User: A tyrosine on one strand of my target, a tail protein from Synergistales, lies against both a helix and a strand of a 69-residue minibinder.

Target: MARTKSYEIGACRIFFKRSGVGSEVDLGYTSNGVSIKVTVETQEIEVDQIIEPVDEIVTKRVITISAPLTDFSMANMQLAFPGATLVTDAGDPNKQKLVISSVAGSSVRDNEGELRVHPIDKAASDKSKDFFFPCAAPLSTDIEISYTKNGLRTLPIEFKAYPSEETATEGQTIIYGDPTATIGG

Starting binder: SNYVTLKLPKESAEEAADMLVDLLEFIQENDGKVPGPPFVVLRWDEEDNELTVIMSAEMAERFRRRFGQ

Co-folded model of the target and the binder:
């Protein structure tokens, strides 16, 4: 059994800094806003000689961030297809392709990074209302690109949040507010 | 600024997930009414249903009034 509860952040700009890569990348604006989803899955445990369920265990605890982006850049497409490879021509840096393949054994966390969600009603330098995820990894999603009479195409990117393994943020999963603020004491 | 750590044990994983979403709503409701971030949510352990949250003492006072009695 799975139960999901969602919190809507609203219209945002999304920034992602991939682990081991030097700088934060602006992924652009979202369509229909960003949401934080919390999902819990459980499974009942039964034994043959007992009529009633003996126990129930948590099989999954997941925090996901849904970011329907409006920009179909190669960088954003690569995030939408975790495990995709961006190939740039050796002689022409404007000649690129994205190779999408399912590689058995690859980890979702191979593409993890820091995710920052910035509300559009704040100046770019004002991080006082930002949601920050020190460890988030893009998920493989079912991507449907729909065209409506009034709608823009969107690229539905989802991230899974993990407790940070970095020393400075160890164990932290969601931070609200300016990350440069210090905790006293 | 003084910061406190709140440990919020719950009876089930579903109750812990509900509290996490309620915390996010609480942040938005108190936007601009309390000096200073940060508000930090530590992911609960898979082996228990305890949610750990770090917030300013003023925010924690508001939280306790809203959720703790």
């Amino acid at each position: 059994m799975a139960r999901t509860k969602s919190y809507e952040i609203g219209a945002c700009r999304i920034f992602f800094k991939r682990s081991g890569v030097g700088s934060e990348v602006d992924l652009g604006y979202t369509s229909n806003g960003v949401s934080i989803k919390v999902t819990v899955e459980t499974q009942e445990i039964e034994v043959d000689q007992i009529i009633e369920p003996v126990d129930e265990i948590v099989t999954k605890r997941v925090i996901t961030i849904s970011a329907p982006l409006t920009d179909f850049s190669m960088a954003n497409m690569q995030l939408a297809f975790p495990g995709a490879t961006l190939v740039t021509d050796a002689g022409d840096p404007n000649k690129q392709k994205l190779v999408i393949s399912s590689v058995a054994g690859s980890s979702v966390r191979d593409n993890e990074g820091e995710l920052r969600v910035h509300p559009i009603d704040k100046a770019a330098s004002d991080k006082s209302k930002d949601f920050f995820f020190p460890c988030a990894a893009p998920l493989s999603t079912d991507i449907e690109i729909s065209y409506t009479k009034n709608g823009l195409r969107t690229l539905p990117i989802e991230f899974k949040a993990y407790p940070s393994e970095e020393t400075a943020t160890e164990g932290q999963t969601i931070i609200y507010g300016d990350p440069t603020a210090t905790i006293g004491g | 600024s003084n910061y406190v750590t709140l440990k919020l044990p719950k009876e089930s994983a579903e109750e812990a997930a509900d509290m996490l979403v309620d915390l996010l709503e609480f942040i938005q409701e108190n936007d601009g009414k309390v000096p200073g971030p940060p508000f930090v949510v530590l992911r609960w352990d898979e082996e228990d249903n305890e949610l750990t949250v770090i917030m300013s003492a003023e925010m924690a006072e508001r939280f306790r009034r809203r959720f703790g009695q």

How do they fit together?

Model: That tyrosine is Y176. The binder's first helix covers target Y7, I36, V38 and I63, while its second strand pairs with the target strand carrying Y176. All structures here are modelled, so every effect on binding is a prediction.

User: What does the binder substitution E46D do?

Model: The modelled interaction gets stronger. This loop residue keeps its backbone hydrogen bond to target R61. Nearby, binder R43 gains a hydrogen bond to the target's G171 backbone, and binder W44 reaches target I63. The shorter side chain may let the loop settle differently. This mutant becomes the parent sequence.

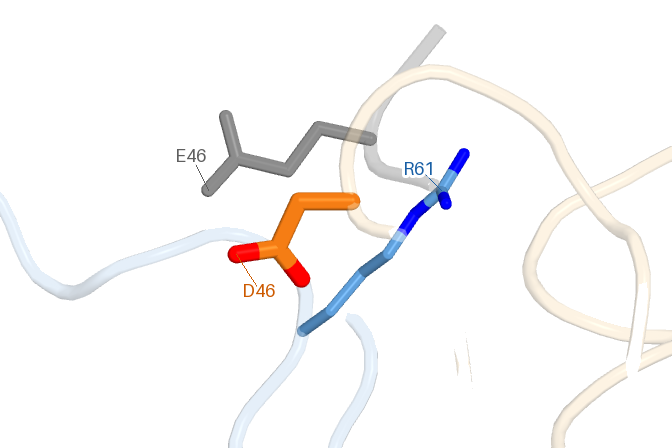
E46D beside target R61, with the old side chain gray, the new one orange and target residues blue. Here and below, any dashes link polar atoms that lie close in one sampled model; only those that persist from model to model count as bonds in the text.

User: And D18E/F39W/D45E?

Model: They weaken the modelled interaction and are dropped. Helix residue D18 forms salt bridges with target R3 and K5, whereas glutamate merely touches K5. On the second strand, F39 rests against target I175, A181 and I183, but tryptophan only grazes I175 and Y176. Loop position 45 loses its backbone hydrogen bond to target R61. Any of these could contribute.

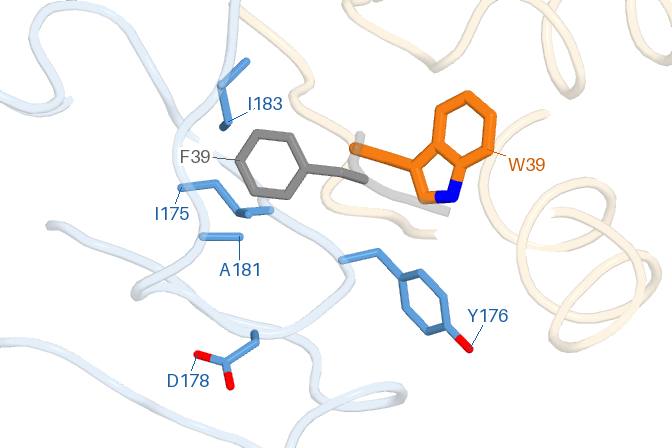
F39W with target I175, Y176, D178, A181 and I183.

User: What about S1V/A13I/D18Q?

Model: The modelled interaction becomes much weaker, with no reliable placement of the binder. Terminal S1 hardly meets the target to begin with. In the helix, isoleucine may crowd target V40 where A13 fits, and neutral glutamine cannot replace D18's salt bridges.

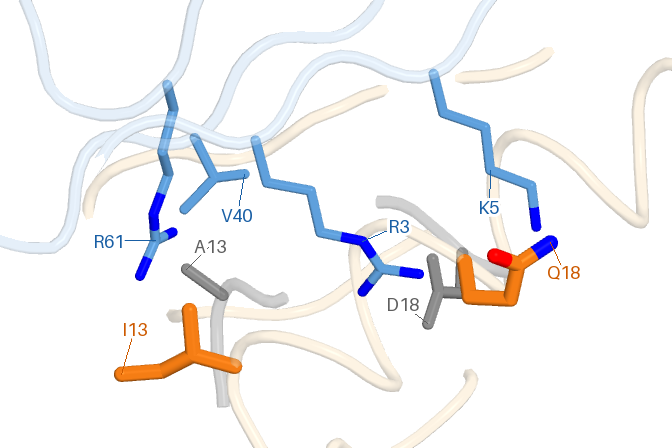
A13I and D18Q overlaid on the parent's pose, with target R3, K5, V40 and R61.

User: How does A13D/V21W/D31W fare?

Model: The modelled interaction is far weaker, and the binder's position is uncertain. Judging from the parent, the helix brings a charge to target V40 and a bulky ring to target K5 and V38. Loop residue D31 also gives up a salt bridge to target K129 and a hydrogen bond to Y176. These effects cannot be separated.

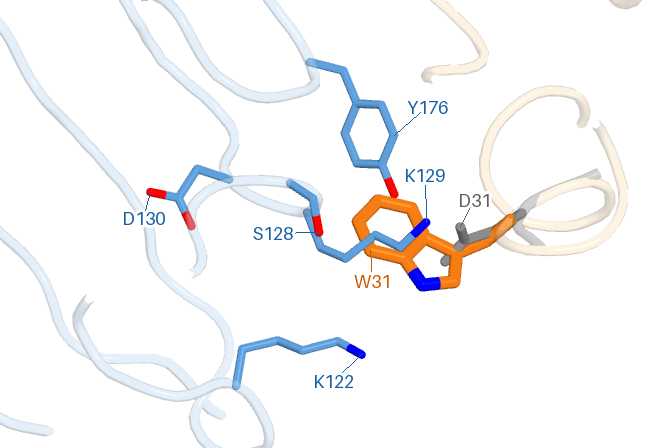
D31W overlaid on the parent's pose, with target K122, S128, K129, D130 and Y176.

User: Does I27V make a difference?

Model: Yes, the modelled interaction gets weaker. Both side chains reach from the helix to target Y176, but binder V40 loses its backbone hydrogen bond to that tyrosine, and binder F39 leaves target I175 and I183, despite new contacts elsewhere. Isoleucine's extra carbon may help support the strand pairing.

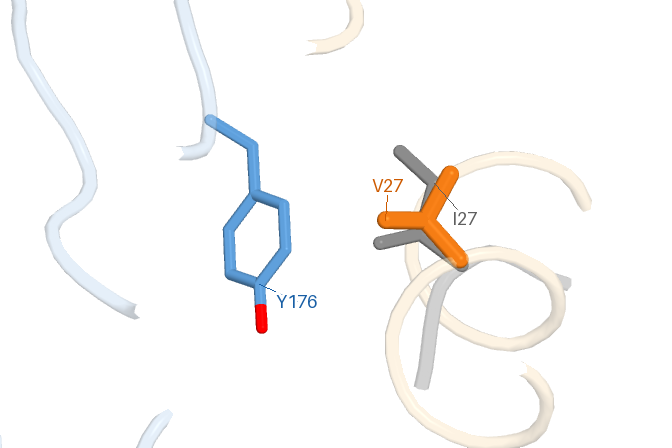
I27V next to target Y176.

User: What happens with A13S/P38Y/V40L?

Model: This mutant has a weaker modelled interaction. Serine adds a hydrogen bond to target R61, and tyrosine at loop position 38 still touches Y176. However, binder strand residue 40 switches its backbone partner from target Y176 to I174, and binder R43 loses its bond to G171. The shifted pairing may outweigh the gain.

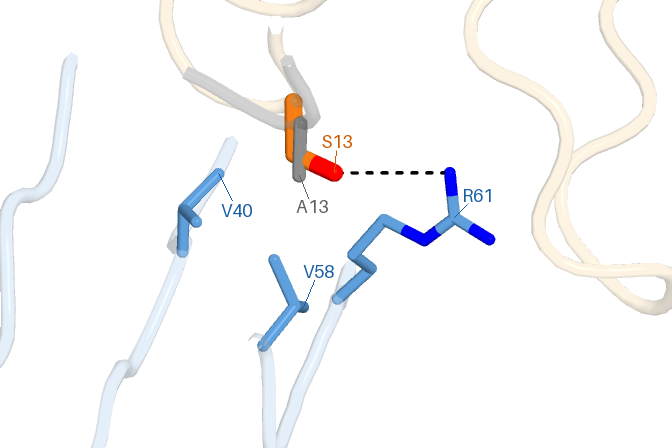
A13S with target V40, V58 and R61.

User: And P38V/F39L/L42I?

Model: Together they strengthen the modelled interaction. Binder V38 stays against target Y176, L39 trades target I175 and A181 for G177 while keeping I183, and strand residue I42 retains the backbone bonds to target T173 and I174. Valine and isoleucine suit extended backbones, which may help, though no single substitution can be credited. This is the new parent sequence.

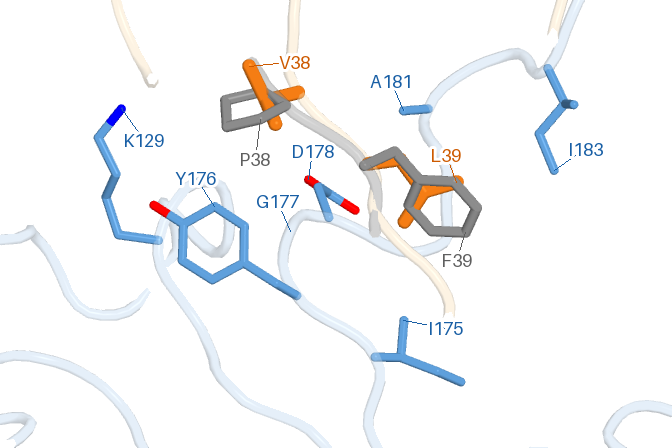
F39L and P38V with target K129, I175, Y176, G177, D178, A181 and I183.

User: What about Y3V, on the first strand?

Model: The modelled interaction weakens sharply. Valine still touches target I183, as tyrosine does. Farther away, binder A13 loses target V40 and binder W44 loses target V38, while other contacts form. That hardly explains so large an effect; perhaps the ring supports the binder's own fold.

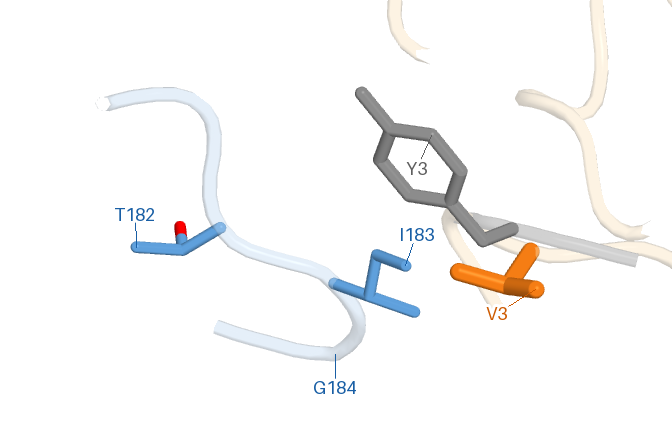
Y3V with target T182, I183 and G184.

User: How about D31W/P37I/V40M?

Model: A weaker modelled interaction results. Tryptophan lies against target K129 and Y176 but lacks aspartate's salt bridge and hydrogen bond. Loop residue I37 makes fuller contact than proline, with target D178 and A181, and M40 keeps the backbone bond to Y176. The missing polar bonds are a plausible cause.

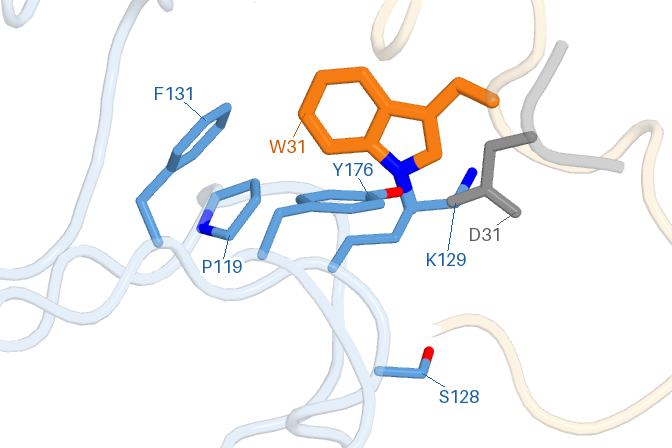
D31W with target P119, S128, K129, F131 and Y176.

User: What does I42E do?

Model: It makes the modelled interaction much weaker. Isoleucine lies against target I174 and bonds through its backbone to T173 and I174. Glutamate loses all this and meets target I63 instead. The pairing slips by two residues, with binder V38 now bonded to target Y176 and binder V40 to I174. This hydrophobic spot probably tolerates charge poorly.

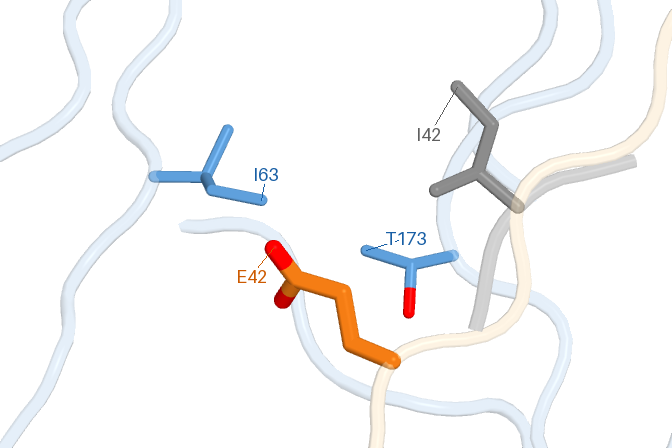
I42E with target I63 and T173, the parent binder overlaid on the mutant's pose.

User: And its neighbor, with R43A?

Model: The modelled interaction is essentially unchanged. Arginine lies along target G171 and Q172, which alanine only brushes, so those contacts seem to add little. The parent sequence stays.

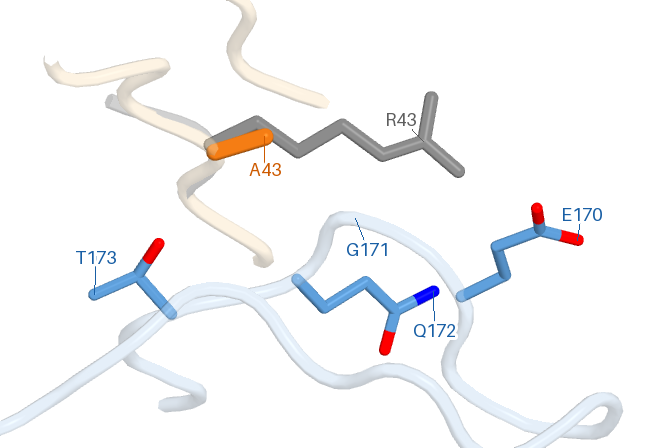
R43A with target E170, G171, Q172 and T173.

User: What comes of E25K/R43K/I54T?

Model: Here the modelled interaction grows stronger. Helix position 25 touches target Y7 with either charge. K43 keeps arginine's contacts and adds a hydrogen bond to the target's E170 backbone, and binder L39 gains target P179. Position 54, on the third strand, has no lasting target contact either way. Their separate contributions are unknown, and all three enter the parent sequence.

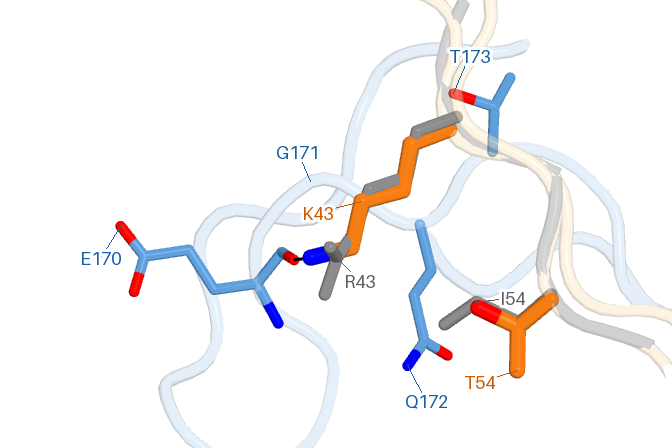
R43K and I54T with target E170, G171, Q172 and T173.

User: What about L24P/D45Y/D46A?

Model: The modelled interaction gets far weaker, leaving no dependable pose. In the parent, L24 sits against target Y7 and I36, while both loop aspartates only skim target R61 and P163. Proline tends to break helices, making it the likeliest cause, though it is not isolated.

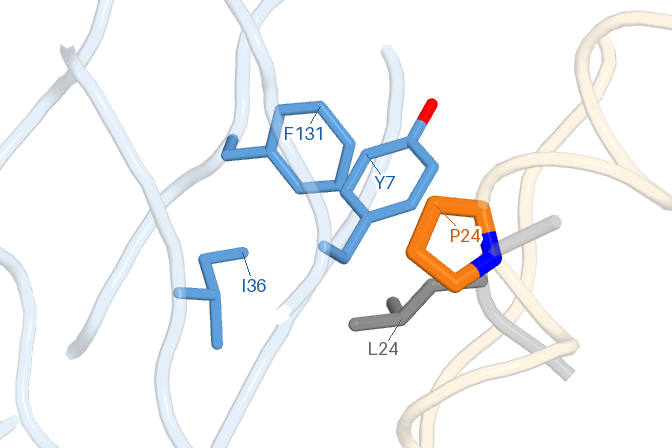
L24P overlaid on the parent's pose, with target Y7, I36 and F131.

User: And I27K?

Model: With lysine, the modelled interaction is much weaker. It still touches target Y176, but binder D31 and V38 no longer nestle against that ring, and binder L39 loses target P179. A long, charged side chain probably disturbs the cluster that isoleucine supports.

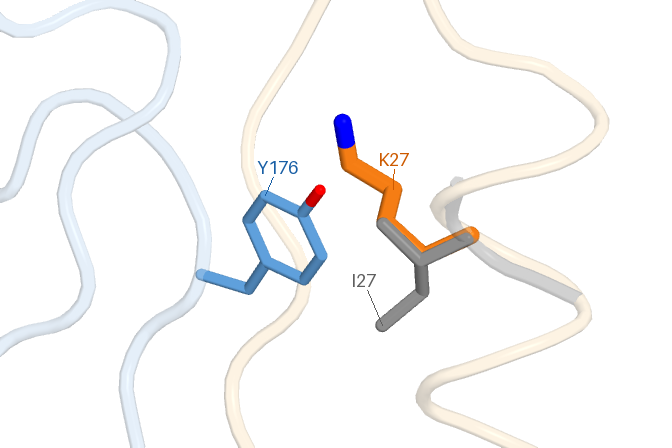
I27K next to target Y176.

User: What does D31G do?

Model: It weakens the modelled interaction. Glycine scarcely reaches target K129, and both the salt bridge there and the hydrogen bond to Y176 disappear. As with tryptophan, losing the carboxylate appears costly, although glycine may also loosen the loop.

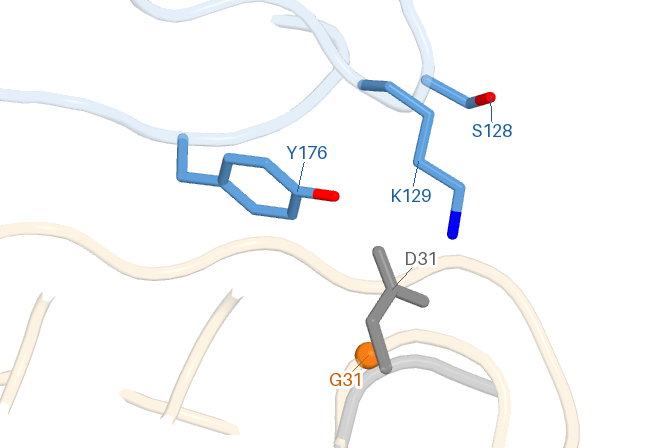
D31G with target S128, K129 and Y176.

User: Which design is best overall?

Model: The one carrying E25K/P38V/F39L/L42I/R43K/E46D/I54T, whose modelled interaction is far stronger than the starting binder's, with a confidently predicted interface.

Final binder: SNYVTLKLPKESAEEAADMLVDLLKFIQENDGKVPGPVLVVIKWDDEDNELTVTMSAEMAERFRRRFGQ

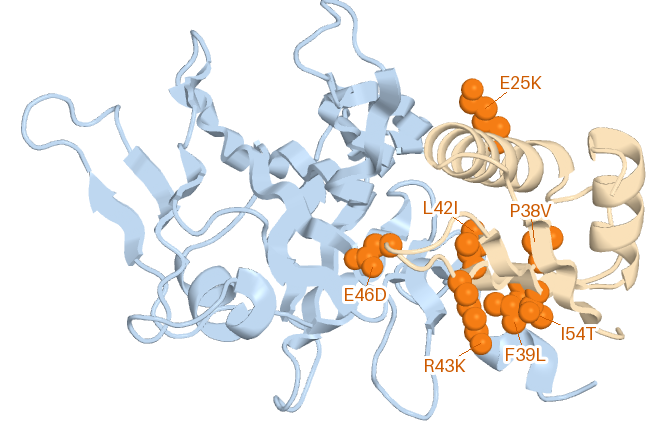
The final complex, with the target pale blue, the binder pale orange and side chains that differ from the start as orange spheres.

User: So what does this target want from a binder?

Model: The predictions favor a strand paired with target T173 to Y176 through binder V40 and I42, with a hydrophobic side chain at 42. Around target Y176, they favor isoleucine at binder 27 and aspartate at 31, which also pairs with target K129. They favor keeping tyrosine at 3, for less clear reasons, while 43 is more forgiving.

The best model also lays binder A13, L20, V21 and L24 over the target's hydrophobic patch, pairs D18 with target K5 and brings the loop holding D46 near target R61. Bulk at 13 or 21 and proline at 24 look risky, though only combined substitutions suggest it. Above all, the predictions argue against charge at 27 or 42 and changes that shift the strand pairing.